Mutating a minibinder against a clostridial transposase

The target is a transposase from Clostridia, possibly a single domain of it.

Target sequence: MRIWGKVIKNNKIIKDEVVISDGEGSYQDNLKLCIKELCYKLDISKPYWLPPNVKEYNRRRKTTFNENHFIDEIDFDKFIIEEISSEEN

Starting binder sequence: RRERRREILLKLEAAAKEAAKEVGYSTSSEDIPFAPYYLPLANSKDPKAIELGKKVTDIYESLLKEANQ

Co-folded model of the target and the binder:
């Protein structure tokens, strides 16, 4: 599993990371680890996934978080995650 | 408003924990904020996970409707 995380401010990517987790756990276990590592590396709080995010990710393997998905105040506009495939490049 | 959306997050978190117990799905408090466990389970064969995803979606829609009222 390879997840690309982008932090957007003023319509610009201000920082981004790609993380990989291919452990023996479920898809969900690997996704949780990727998001935890992304948030650590990008120095942002963990977003709350709402049902629209879950539905969007199931269809597109991509979803967007904004201030409405964070309990704490954020200093950026959006956090976007996307699963990317090394085989399709 | 941001304050109203934060209330929805907190209420949804509490309701999702209760729904997980009701269907017998094992979760931790750290897992609920990362509802990514719903994503693979929505596409999986596990009926508990499918039921939980439906319950959480229904709860969210109800909270959203109430907040707009």

All structures and binding effects here are computed estimates, and none has been tested by experiment.

How does R5M+P36L+L41G compare with the starting binder, the first reference?

Prediction: It ranks about the same and is not kept. Binder M5 lies against target N68 as arginine did, and binder L36 inherits proline's contacts with target K32 and W49. The loop mutation L41G gives up only a faint contact with target Q28.

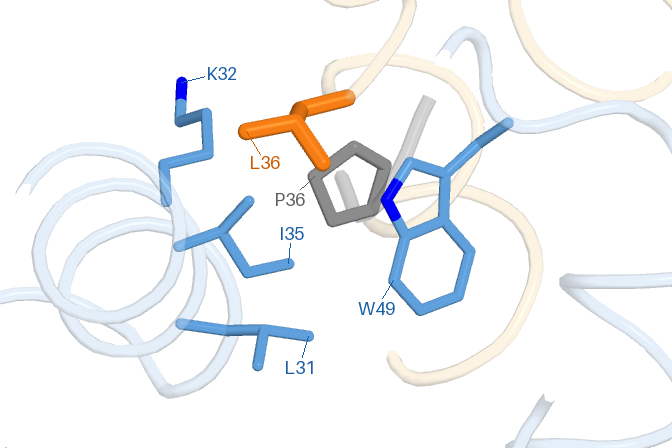
P36L beside target L31, K32, I35 and W49, with the old side chain gray, the new one orange and target residues blue. Only one of the repeated predictions is pictured each time, with dashes for its possible hydrogen bonds; the discussion ignores those that don't recur across predictions.

What does R2E+R6M+L9S+P33L do?

Prediction: It ranks worse, and the model cannot place it reliably. In the reference, binder R2 and R6 in helix 1 hydrogen-bond to the backbone of target I71, binder L9 rests against target Y48, H69 and I71, and binder P33 meets target Y48. Losing these hydrogen-bond donors and the leucine's nonpolar bulk may loosen the interface, though no single mutation can be blamed.

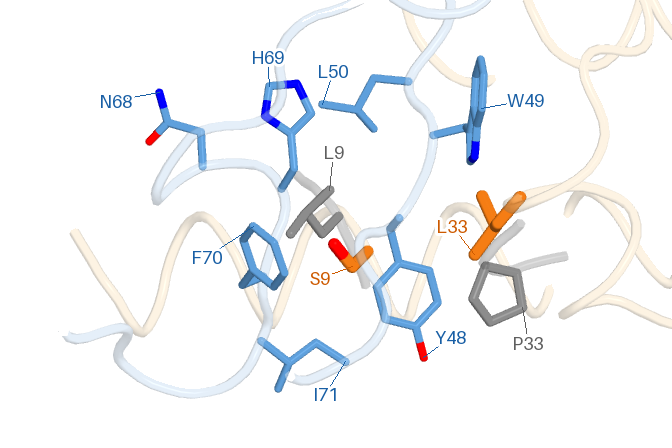
L9S+P33L with target Y48, W49, L50 and N68 through I71.

Does reversing a charge with E13R matter?

Prediction: The ranking hardly moves, and the reference stays. Either side chain at this helix 1 position lies against target Y48 and hydrogen-bonds to it. A tyrosine hydroxyl can both donate and accept, which may explain the tolerance.

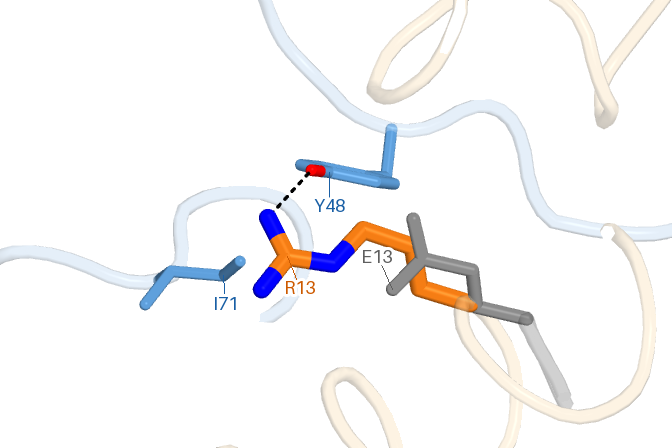
E13R beside target Y48 and I71.

What follows from replacing three prolines with P33Q+P36L+P40V?

Prediction: The variant comes out level and is set aside. Binder Q33 only grazes target Y48, binder L36 and V40 find no consistent partner, and binder L39 leaves target V54. These thinner contacts do not explain why the ranking holds.

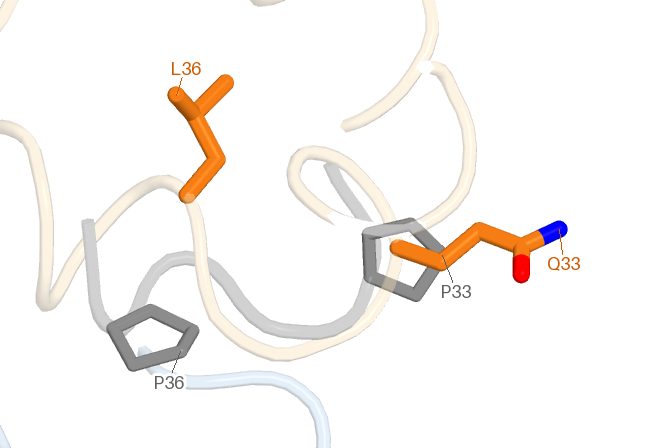
P33Q+P36L, with the old binder superimposed on the new pose.

How does L39M in helix 2 fare?

Prediction: It ranks alongside the reference, which remains. Leucine sits against target W49 and V54, whereas methionine merely brushes target Q28 and V54. The leucine's contacts therefore seem to contribute little.

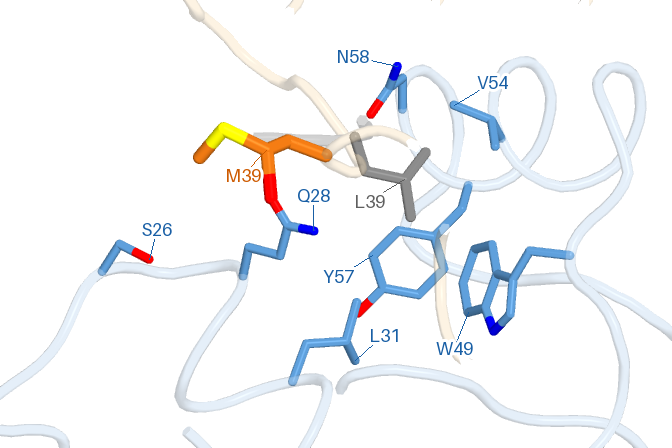
L39M near target Q28, W49, V54 and Y57.

What is the effect of R5E+F34L+L41I+A42R?

Prediction: Expected binding is essentially unchanged, so nothing carries forward. Binder E5 adds a hydrogen bond to target N68, binder residue 34 trades target I35 and K46 for Y48 and W49, and binder I41 stays peripheral. Binder R42 bonds to the backbone of target N58 but approaches the likewise positive target R61, so gains and costs may cancel.

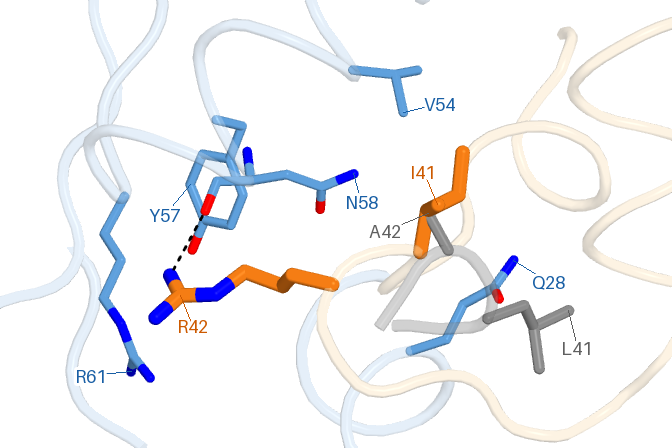
L41I+A42R with target Q28, V54, Y57, N58 and R61.

Where does R5M+E13R+P33Q+Y37I rank?

Prediction: It ranks better and becomes the reference. The pose shifts, and binder Q33 hydrogen-bonds to the backbone of target K46 while pairing backbone to backbone with target W49. Unlike proline, glutamine has hydrogen-bond donors that suit an exposed backbone. Binder I37 settles against target Q28 and W49, where tyrosine only skimmed Q28.

Binder M5 keeps target N68, binder R13 moves from target Y48 to I71, and binder E30 gains a salt bridge to target K36. Three of these mutations appear in earlier neutral variants, but Y37I is never tested alone, so the credit belongs to the combination.

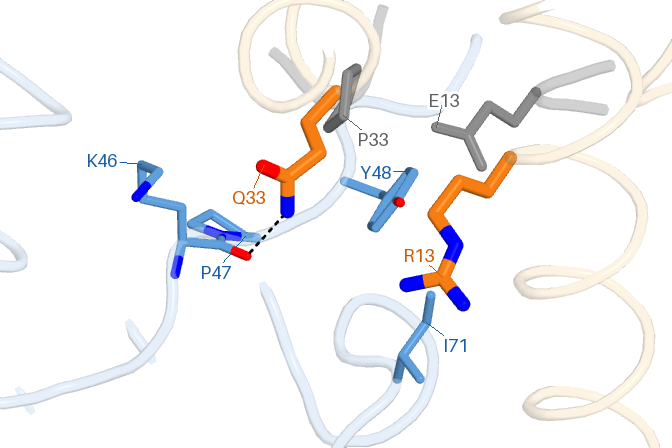
E13R+P33Q with target K46, P47, Y48 and I71.

How does this reference respond to L12K+F34M+T57N+Y60E?

Prediction: The variant falls far behind in the prediction, with no dependable placement. In the reference, binder F34 nestles among target K32, I35, K36, K46 and W49. Binder T57 and Y60 in helix 3 cover target P51, with Y60 and, faintly, binder L12 reaching target L50. Putting charges by this nonpolar patch and removing aromatic rings are both plausible costs.

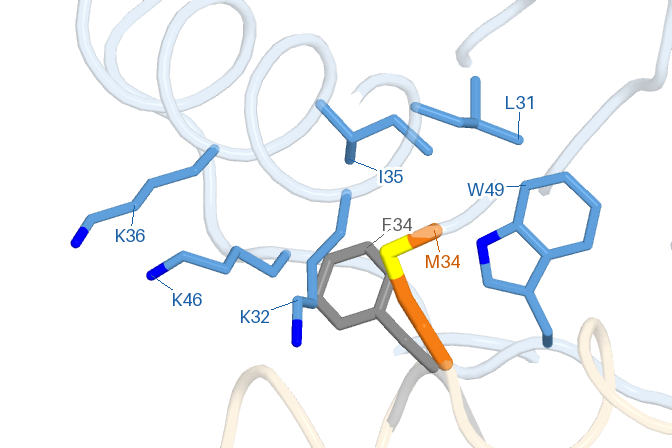
F34M among target L31, K32, I35, K36, K46 and W49.

What about D31Q+K45T+Y60K?

Prediction: It is predicted to impair binding severely, and its pose is uncertain. Binder D31 loses the charge that pairs with target K32 and K36, and lysine replaces the ring lying on target L50 and P51. Binder K45 has no lasting contact to lose. This variant and the previous one both replace binder Y60, which suggests, without proving, that the ring matters.

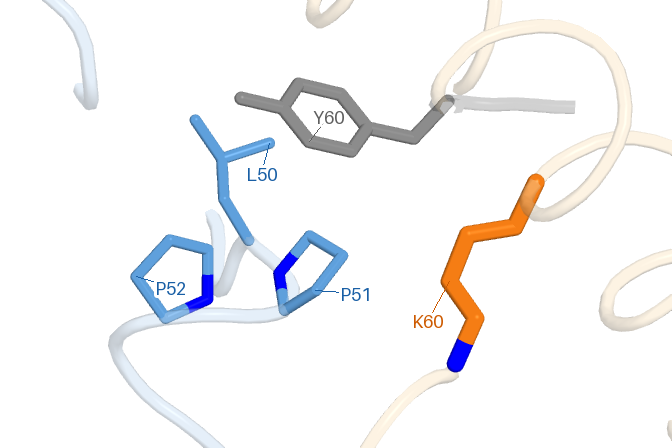
Y60K beside target L50, P51 and P52.

What happens with S29E+P36L+L41G?

Prediction: It comes out ahead and is the new reference. Binder E29 lies against target Y48 and hydrogen-bonds to it, where serine had no stable partner. Binder L36 fills out proline's marginal contacts, meeting the nonpolar target residues W49, L50, P51 and V54, while L41G gives up target Q28. P36L and L41G also appear in the neutral first variant, so the gain may reflect S29E, the shifted pose or both.

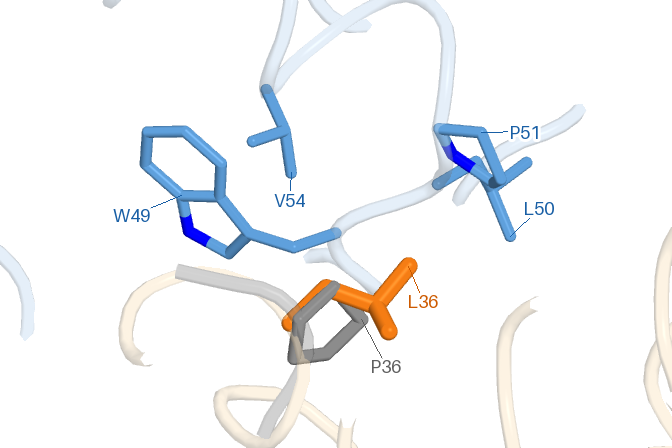
P36L with target W49, L50, P51 and V54.

How does helix 2 take F34Y+I37M+Y38Q?

Prediction: The variant ranks worse. Binder residue 34 leaves its site around target I35 and W49 for target Q28 and D29, perhaps because the added hydroxyl fits that site poorly. Binder M37 still reaches target W49, but binder Q38 loses tyrosine's hydrogen bond to target D29. New polar contacts elsewhere apparently fail to compensate.

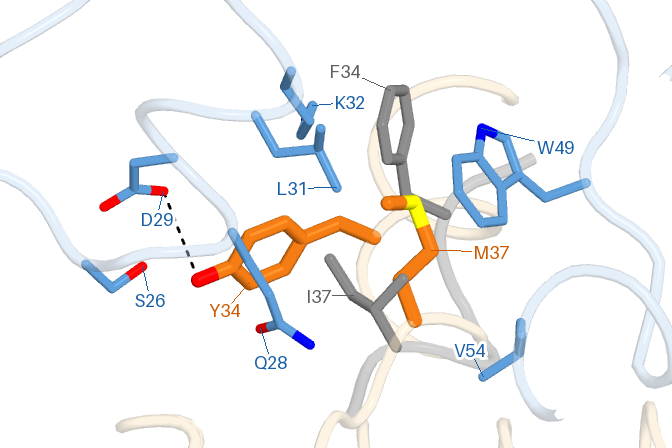
F34Y+I37M near target Q28, D29, L31, K32 and W49, with the old binder overlaid on the new pose.

Does removing a methyl group with T57S change anything?

Prediction: It ranks about equally and is not adopted. Serine makes only a glancing contact with target P51, where threonine sat snugly, and a few contacts lapse elsewhere. That methyl appears dispensable.

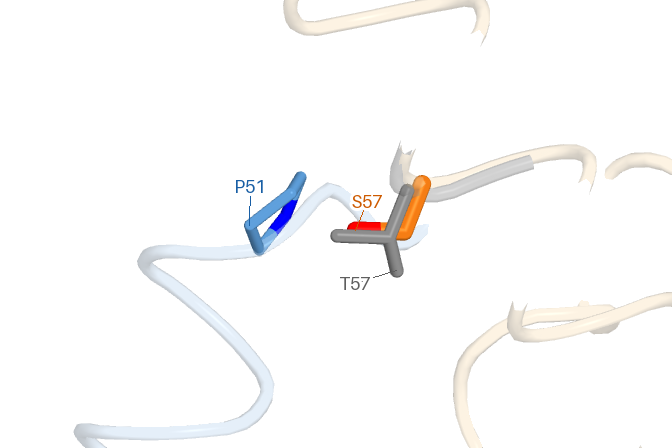
T57S beside target P51.

What does R13L+I37L+A42S bring?

Prediction: It is predicted to impair binding. Binder L13 keeps target Y48 but loses I71, and binder L37 no longer holds target K32 and W49. Binder S42 gains a backbone hydrogen bond to target Q28, while binder E29 and Y38 lose their bonds to target Y48 and D29. Isoleucine's branching may matter, though this variant does not isolate it.

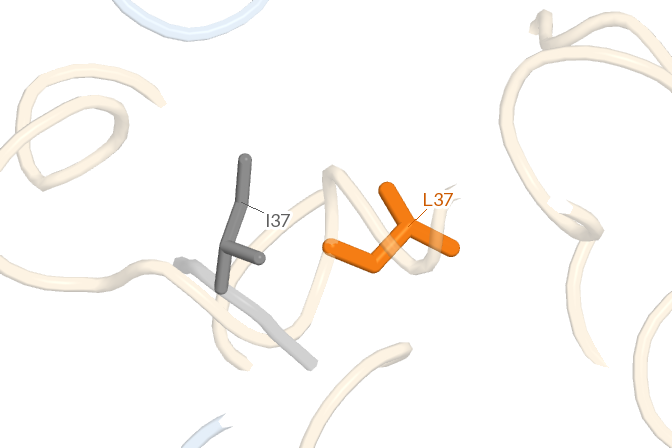
I37L, with the old binder superimposed on the new pose.

How does Q33G compare?

Prediction: It comes out behind. Glycine retains only slight contact with target Y48 and W49, and glutamine's hydrogen bonds to target K46 and W49 disappear. Since even the bond between backbones goes, the side chain probably helps seat this part of helix 2, while glycine may also make it more flexible.

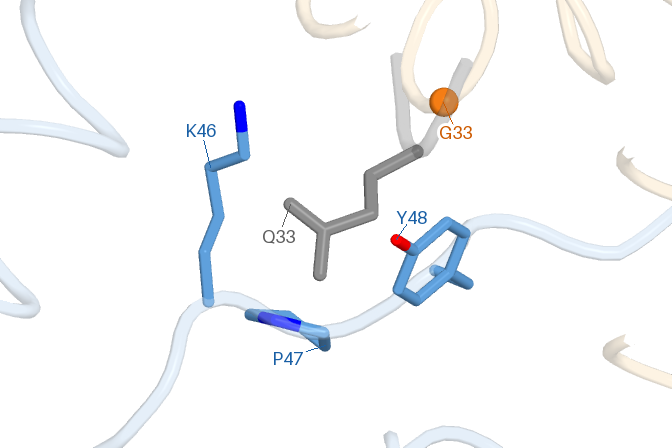
Q33G beside target K46, P47 and Y48.

What does P40V do on its own?

Prediction: It is predicted to improve binding greatly, and the variant becomes the reference. Proline makes no persistent contact from this loop position, but valine fits against target W49, V54 and Y57, and its backbone hydrogen-bonds to target Q28. A freed backbone NH and a compact nonpolar side chain plausibly both help. The same mutation finds no partner in P33Q+P36L+P40V, so its value seems to depend on the surrounding sequence and pose.

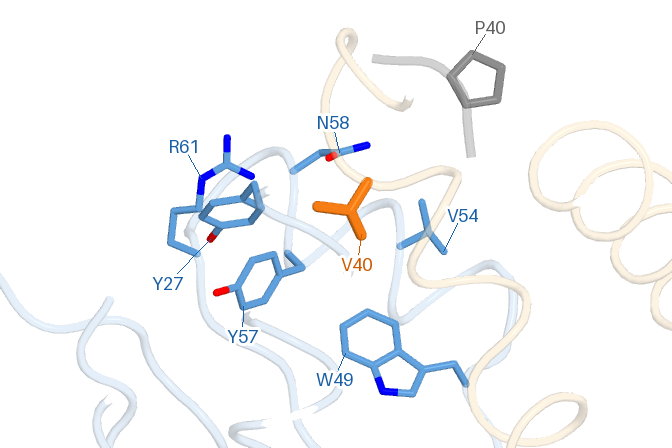
P40V with target Y27, W49, V54, Y57, N58 and R61, the old binder overlaid on the new pose.

Where does R6A+E30A+V40Y land?

Prediction: It ranks far worse. Binder A6 loses arginine's hydrogen bond to the backbone of target I71, and binder A30 cannot form the salt bridges to target K36 and K46. Binder Y40 makes a backbone hydrogen bond to target N58 but abandons valine's site, perhaps because it is too large. Any of these losses could contribute.

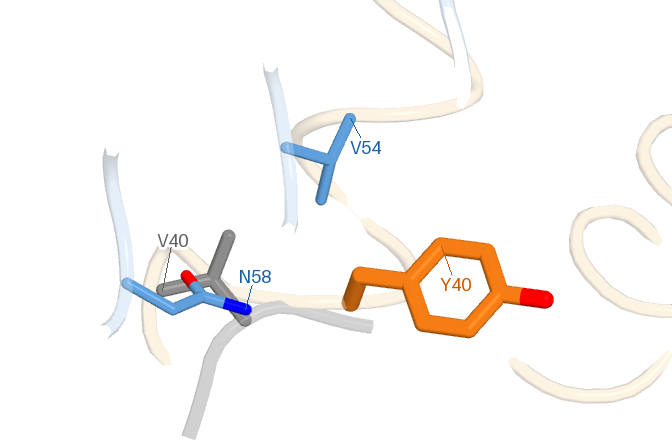
V40Y near target V54 and N58, with the old binder superimposed on the new pose.

The best design overall carries R5M+E13R+S29E+P33Q+P36L+Y37I+P40V+L41G. It ranks far better than the starting binder, and its interface is modeled with confidence.

Final binder sequence: RRERMREILLKLRAAAKEAAKEVGYSTSEEDIQFALIYLVGANSKDPKAIELGKKVTDIYESLLKEANQ

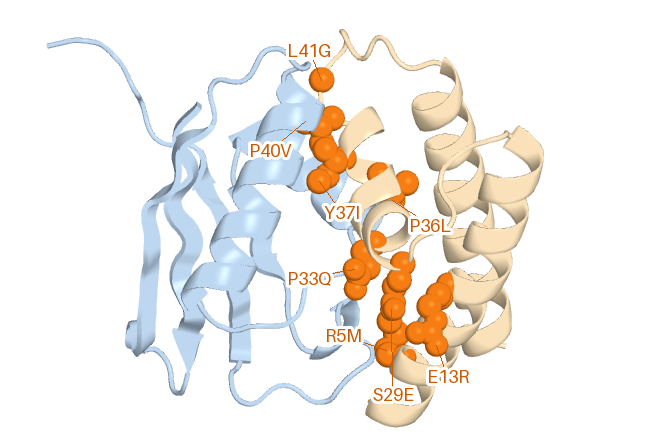
The final complex, with the target pale blue, the binder pale orange and side chains that differ from the start as orange spheres.

The predictions favor a binder that covers target W49 and its neighbors with nonpolar side chains: phenylalanine at binder position 34, leucine at 36, isoleucine at 37 and valine at 40. Glutamine at binder position 33 ties this surface to the target backbone. Binder V40 and Q33 have the clearest support, because single mutations test them.

Around this core, the favored design has acidic binder E30 and D31 facing target K32, K36 and K46, and binder E29 and Y38 hydrogen-bonding to target Y48 and D29. Binder R2 and R6 bond to the backbone around target I71, whose side chain meets binder L9 and L10, and aromatic binder Y60 covers target L50 and P51.

Binder positions 5, 39 and 57 tolerate some change. The predictions disfavor glycine at binder position 33 and, in the final setting, proline at 40. On the weaker evidence of combined mutations, they also argue against tyrosine at binder position 34 or 40, a charge at 60, neutralizing 30 or 31, and stripping helix 1 of its contacts.